Scientist: The target is an FMN reductase from Solirubrobacterales, with this sequence: MRVLGLAGSLRAGSHSARLLALAGSALPAGAELVTWSRLGELPLYDPDVDARETHPVVESLRDAIREADALVIVTPEYNASVSGVLKNAIDWASRPRATTALQSKPVAVVSQSPGQFGGLWAADDLKRILKITGARPLEEAVSVAQIDTVLPDGAPALQDEELHDALVAQLAALVEAAQTATVAA

The starting design is a 66-residue minibinder: LDELEKQIESTNSLKTLRKLRKIIIKMMFKLMVKMHNGKASKEDYKKMKELFRLAYMAQRKMRKLR

Structure prediction before any mutation:
């Protein structure tokens, strides 16, 4: 089983990227994380460009999503929403609408912030965004509050057992959702 | 807030729980704007913490009912 990971940051050592890597380690046996990390190479979404041409980085993203059985998306929270780079990637990946790569894809939503709410609004917004694209976000998101404390520089794991257990449970549910879709086909 | 908590505890409807969580998240957003603008009182911070607890409670119950 192939799970595609997107971290909504351009920085290689970002909390979102590190949290995504931890999600990969928390996947059940038989599932593996494949990370797509080229958000900064995407042009800004432009329907005129999309209509005229095939962009190699855009098609790389769409193909990665098509080939995946499920997605894990980690977002920071900026202005009570997802990062701009993540939204741009979703805008590209959702098109063309009739054949969207996102159709029926189970998605685990993870948010994080330095504050006490862990990106709660970004997580809710991302679920809403994904639903309209035809994806199937899991009802329960994992929101990681106080990310500087829970995942300090150099820490190899979340410094909070309850958050770790929530992430493990979410990923088990993700794999179950992907397996159910595969069998029913 | 006590009334919201009672409604979450008493319902077994996923539809109702989703609506209650939406209401709570809206209330939290209004407080977040107040906090961002430096206008939130100590009581506002306490209310925000309680609203977050209620939102989490609703989400957990929806998972159990699924």
């Amino acid at each position: 089983m192939r799970v595609l990971g997107l971290a909504g940051s351009l920085r290689a050592g970002s909390h979102s990227a590190r949290l995504l890597a931890l999600a990969g380690s928390a996947l059940p046996a038989g599932a593996e994380l494949v990370t797509w990390s080229r958000l900064g190479e995407l042009p800004l979404y432009d329907p005129d460009v999309d209509a005229r041409e095939t962009h190699p980085v855009v098609e790389s993203l769409r193909d990665a999503i098509r080939e995946a059985d499920a997605l894990v998306i980690v977002t920071p929270e900026y202005n009570a929403s997802v990062s701009g780079v993540l939204k741009n990637a979703i805008d590209w990946a959702s098109r063309p609408r009739a054949t969207t790569a996102l159709q029926s894809k189970p998605v685990a939503v993870v948010s994080q912030s330095p504050g006490q709410f862990g990106g709660l609004w970004a997580a809710d917004d991302l679920k809403r965004i994904l639903k309209i694209t035809g994806a199937r976000p899991l009802e329960e998101a994992v929101s990681v509050a106080q990310i500087d404390t829970v995942l300090p520089d150099g820490a190899p794991a979340l410094q909070d057992e309850e958050l770790h257990d929530a992430l493990v449970a979410q990923l088990a549910a993700l794999v179950e959702a992907a397996q159910t879709a595969t069998v029913a086909a | 807030l006590d009334e919201l908590e009672k409604q979450i505890e008493s319902t077994n409807s996923l539809k109702t729980l989703r609506k209650l969580r939406k209401i709570i998240i809206k209330m939290m957003f209004k407080l977040m704007v107040k906090m961002h603008n430096g206008k939130a009182s100590k009581e506002d911070y306490k209310k925000m913490k309680e609203l977050f607890r209620l939102a989490y409670m609703a989400q957990r119950k929806m998972r159990k009912l699924r």

Where does it sit?

Colleague: Its second and third helices cover the target's hydrophobic F117, L120 and W121, with charged target residues such as D124, E139 and E140 nearby. The structures and binding effects discussed here are all computed, not measured.

Scientist: The first round is M48->F, in the binder's third helix, where the methionine rests against the target's F117. What happens?

Colleague: Predicted affinity decreases, and the model cannot place the binder with confidence. A rigid ring may fit poorly here, though there are no reliable contacts to show it. The start remains the running best.

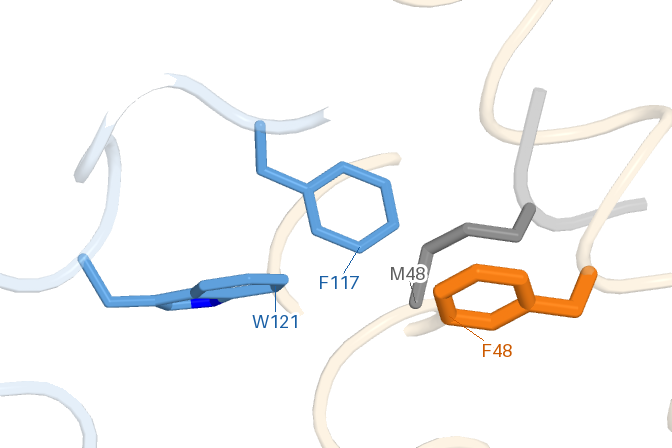
M48->F near the target's F117 and W121, with the old side chain gray, the new one orange and target residues blue. Here and below, any dashes link polar atoms that lie close in one sampled model; the text counts only contacts that most of the models share.

Scientist: What about M62->I, farther along that helix? The methionine only grazes the target's E139.

Colleague: The prediction hardly moves, so the mutation is not kept. Isoleucine leans on the target's E140 and the binder's R18 gains a salt bridge there, but the binder's F52 leaves the target's L120. These shifts may cancel.

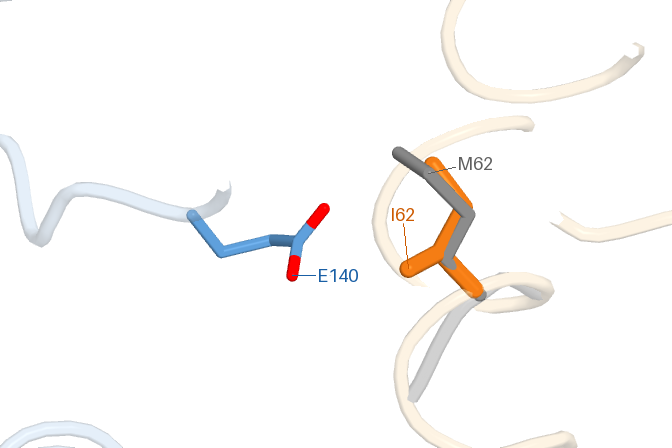
M62->I beside the target's E140, with the old binder laid onto the new pose.

Scientist: And M48->S, replacing the methionine that meets the target's F117?

Colleague: It comes out level in the prediction, and M48 stays. Serine still touches F117, which suggests that this contact needs little bulk.

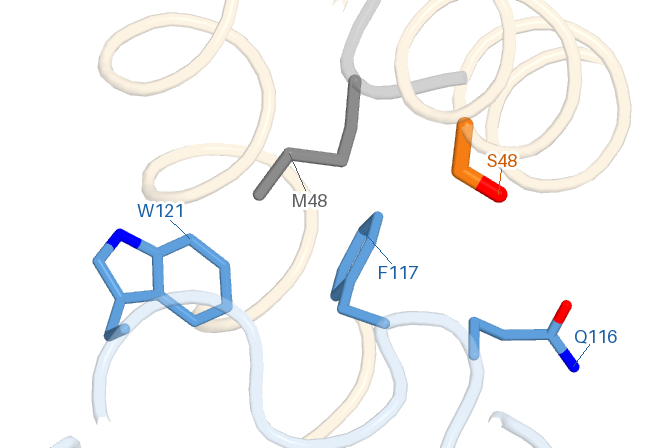
M48->S with the target's Q116, F117 and W121.

Scientist: In the second helix, M28 touches the target's F117, L120 and W121. How does M28->L fare?

Colleague: Predicted affinity is essentially unchanged, so methionine remains. Leucine holds both aromatic rings but loses L120. Either hydrophobic side chain seems to serve.

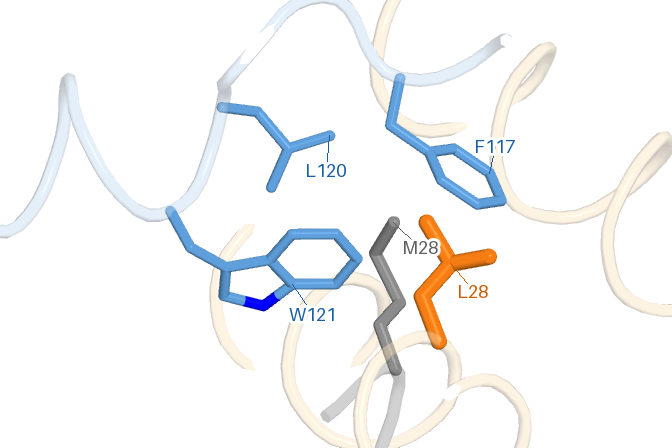
M28->L with the target's F117, L120 and W121.

Scientist: This round pairs D44->E with A55->V in the third helix. Neither original residue has a lasting contact with the target.

Colleague: The pair comes out ahead in the prediction and becomes the running best. E44 still makes no consistent contact, while V55 brushes the target's L120 and the binder's F52 loses it. Extra hydrophobic bulk near L120 could help, but neither mutation is tested alone.

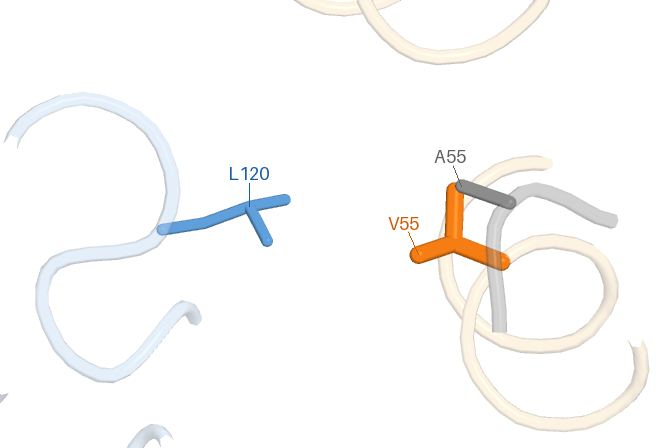
A55->V beside the target's L120.

Scientist: On that design, F52 lies against the target's F117. What does F52->L do?

Colleague: The binder is predicted to bind far more tightly, making this the running best. Leucine contacts the target's Q116 as well as F117. A smaller, nonaromatic side chain may settle better against that loop, although the contacts hardly explain so large a gain. The binder's Y56 even loses a hydrogen bond to the target's E162.

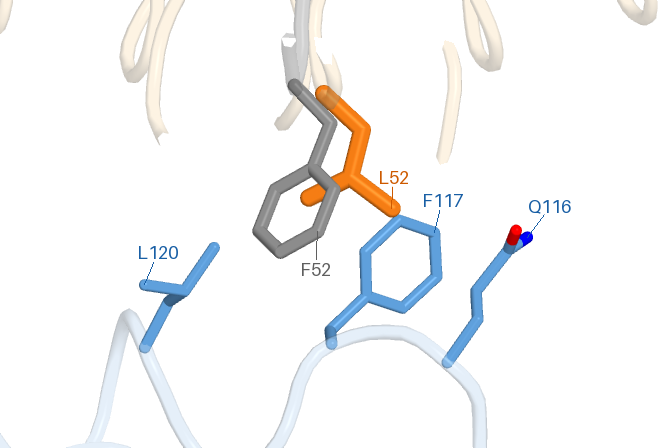
F52->L with the target's Q116, F117 and L120.

Scientist: Now F29->E with K42->D. The second helix's F29 touches the target's W121, while K42, in the third, has no regular partner on the target.

Colleague: Predicted affinity decreases sharply, and both are dropped. E29 touches and hydrogen-bonds to W121, D42 remains free, and the binder's R63 loses the target's A166. Putting a charge against tryptophan may be costly, and both mutations make the binder more negative near an acidic surface. Their effects cannot be separated.

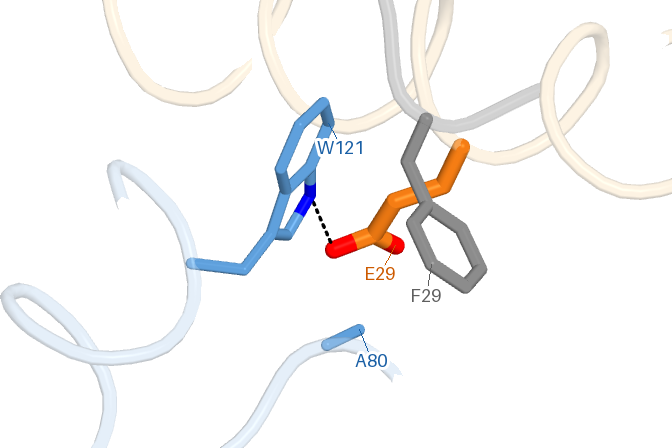
F29->E with the target's A80 and W121.

Scientist: R60, in the third helix, forms a salt bridge with the target's E162. How about R60->Q?

Colleague: By the model, that design is much less likely to bind, so arginine stays. Glutamine still hydrogen-bonds to E162, which implies that the positive charge is what matters.

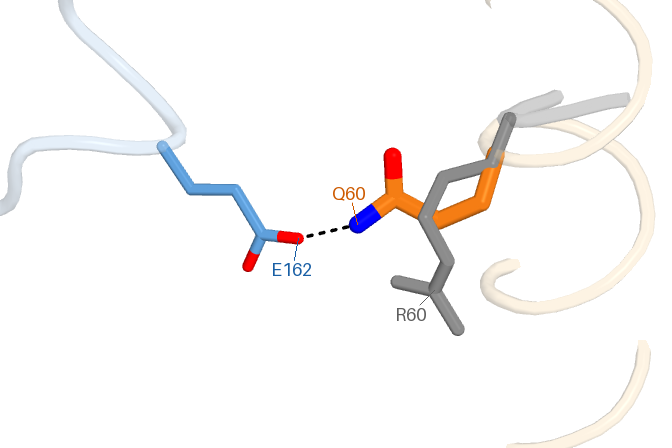
R60->Q beside the target's E162.

Scientist: And R66->Q, at the binder's tail, where arginine just skims the target's E140?

Colleague: Predicted affinity holds steady, and the running best stands. Glutamine skims E140 too. With no salt bridge to lose, the charge probably counts for little.

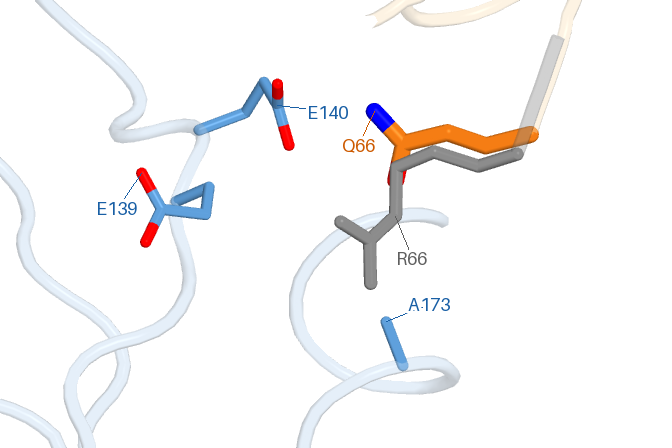
R66->Q with the target's E139, E140 and A173.

Scientist: I25, in the second helix, sits against the target's L120. What comes of I25->K?

Colleague: It is predicted to bind more weakly and is set aside. Lysine keeps L120 and forms a salt bridge with the target's D124, but the binder's R21 switches from D124 to E140, and its L52 loses the target's F117. The new bridge appears to displace an existing one while bringing charge into a hydrophobic patch.

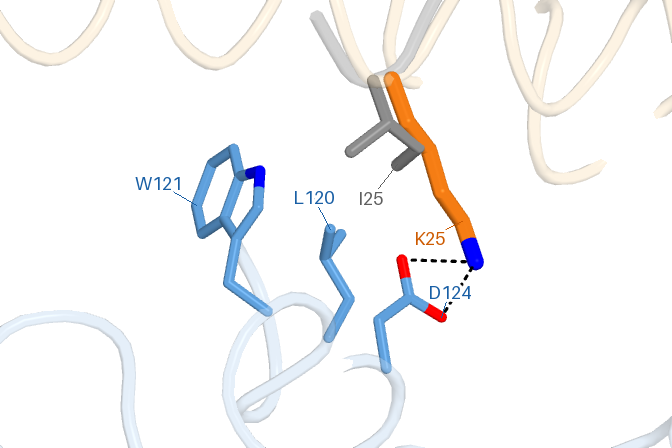
I25->K with the target's L120, W121 and D124.

Scientist: What of M48->Y, again at the methionine touching the target's F117?

Colleague: That comes out far behind in the prediction and is discarded. The model finds no dependable placement for the binder. With phenylalanine also unfavorable and serine tolerated, the likely trouble is too little room for a ring.

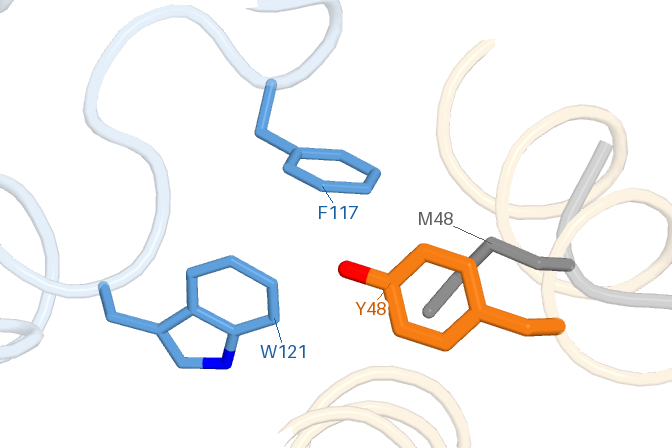
M48->Y near the target's F117 and W121.

Scientist: The second helix's R21 bridges to the target's D124, but also lies near its positive K127. How does R21->Q do?

Colleague: Predicted affinity decreases, so R21 is retained. Glutamine has no stable target contact. The salt bridge seems to outweigh any repulsion from K127, and new contacts elsewhere do not make up for it.

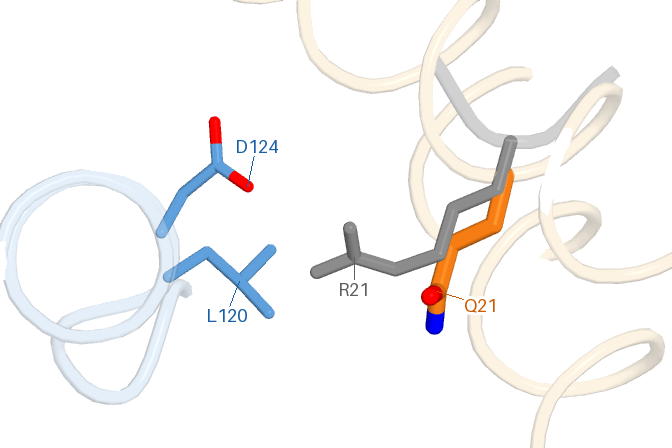
R21->Q with the target's L120 and D124.

Scientist: M32, in the same helix, now touches the target's F117 and W121. What happens with M32->R?

Colleague: Predicted affinity increases, and this becomes the running best. Arginine keeps both rings and adds a salt bridge to the target's E77, while the binder's R18 gains one to E140. Its long stem can probably stand in for methionine as its charged tip reaches the acid.

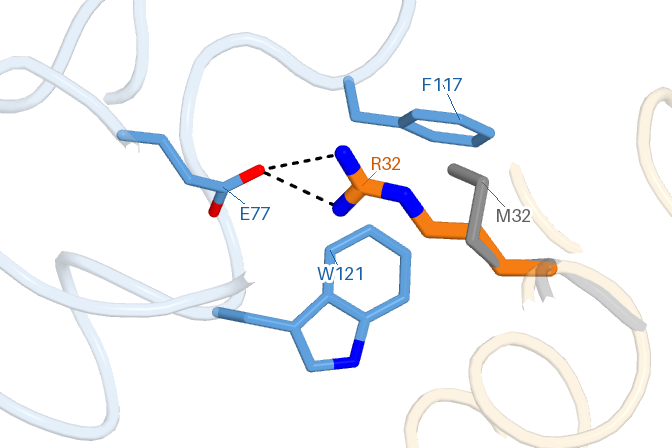
M32->R with the target's E77, F117 and W121.

Scientist: Then take F29->E with R32->L. F29 contacts the target's W121, and R32 contacts its E77, F117 and W121.

Colleague: Together they are predicted to bind much more weakly, and neither is kept. E29 scarcely reaches W121. L32 holds the rings but cannot bridge to E77, and the binder's R18 loses its bridge to E140. Both designs containing E29 fall far behind, which makes it suspect, though it is never tested alone.

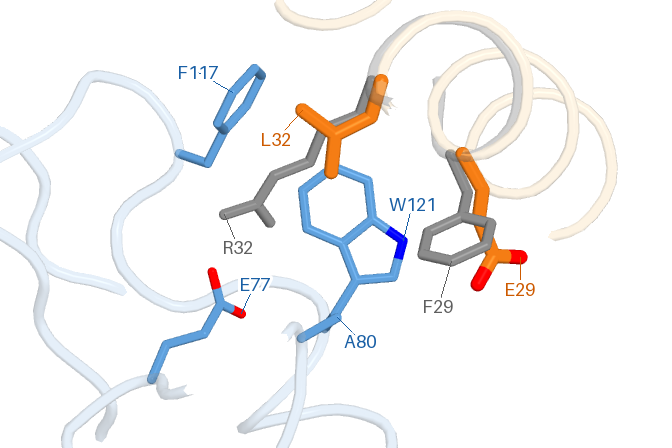
R32->L and F29->E with the target's E77, A80, F117 and W121.

Scientist: The binder's I25 now touches the target's L120 and W121. What about I25->L?

Colleague: The prediction is about even, so isoleucine stays. Leucine makes the same contacts, as one might expect from a hydrophobic residue of the same size.

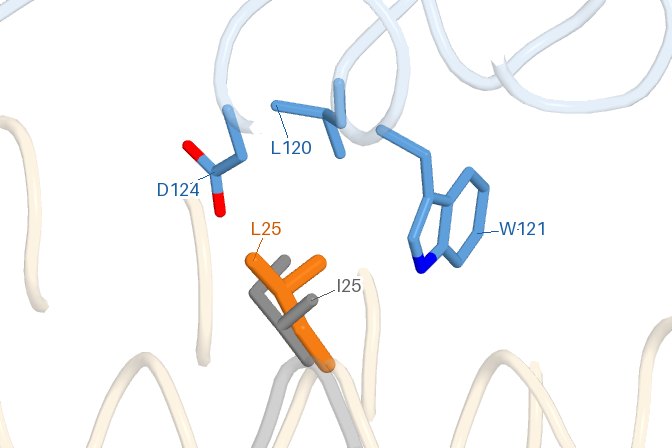
I25->L with the target's L120, W121 and D124.

Scientist: And I25->H, replacing that same isoleucine against L120 and W121?

Colleague: The model makes it far less likely to bind, and it is dropped. Histidine touches L120 and hydrogen-bonds to the target's D124, with a backbone hydrogen bond to W121. However, the binder's R21 loses D124, its M28 loses W121 and its V55 loses L120. Like lysine, a polar residue here seems to compete for D124 and disturb the packing.

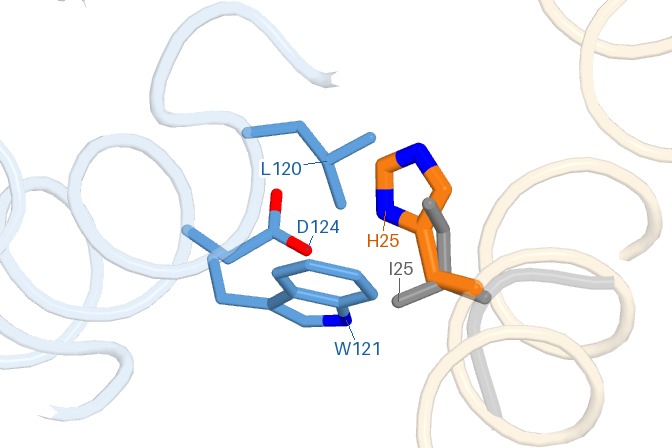
I25->H with the target's L120, W121 and D124.

Scientist: How does M62->I fare on this running best, where the methionine rests against the target's E140?

Colleague: Again predicted affinity barely changes, and M62 remains. Isoleucine keeps the E140 contact, so the exact shape here seems unimportant.

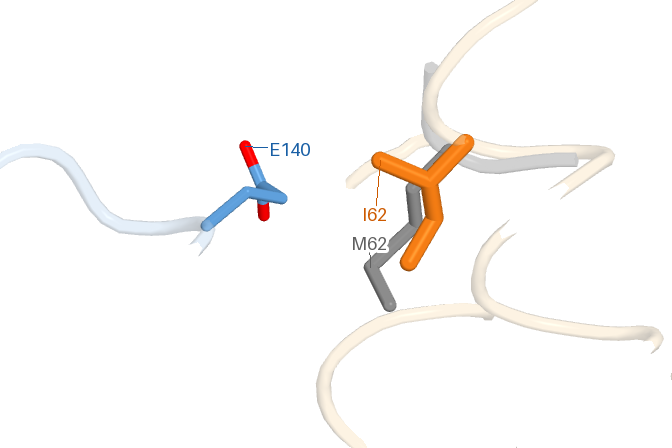
M62->I beside the target's E140.

Scientist: Next is L52->Y with R66->Q. L52 touches the target's Q116 and F117, and R66 now lies against its A173.

Colleague: The pair comes out behind in the prediction and is not adopted. Y52 keeps F117 but loses Q116, and Q66 moves to the target's E139. The binder's R32 also loses F117, and its V55 loses L120. Tyrosine is the likelier cause, since phenylalanine also trails leucine and R66->Q is neutral on an earlier design, but this round does not isolate it.

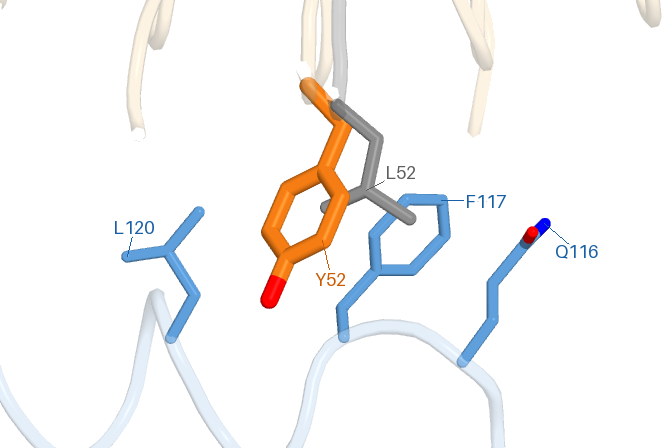
L52->Y with the target's Q116, F117 and L120.

Scientist: Which design is best overall?

Colleague: The one carrying M32->R, D44->E, F52->L and A55->V. It is predicted to bind far more tightly than the start, and the model is confident of its interface. Its sequence is: LDELEKQIESTNSLKTLRKLRKIIIKMMFKLRVKMHNGKASKEEYKKMKELLRLVYMAQRKMRKLR

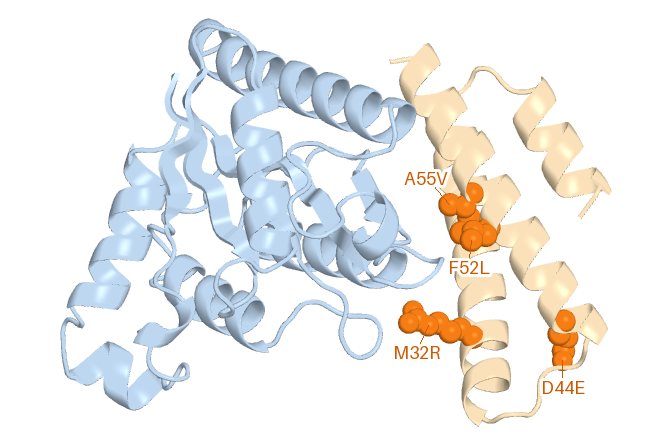
The final complex, with the target pale blue, the binder pale orange and side chains that differ from the start as orange spheres.

Scientist: So what does this target want from a binder?

Colleague: The predictions favor hydrophobic cover over the target's F117, L120 and W121, bordered by positive charges. On the binder, that means isoleucine or leucine at 25, methionine or leucine at 28, and leucine at 52, with methionine or serine at 48. Phenylalanine at 29 and valine at 55 fit the pattern, though the evidence comes from paired mutations. Arginines at 21, 32 and 60 pair with the target's D124, E77 and E162, while positions 62 and 66 tolerate the substitutions tried singly.

The predictions disfavor aromatic rings at 48 and 52, lysine or histidine at 25, glutamine in place of R21 or R60, and probably an acid at 29.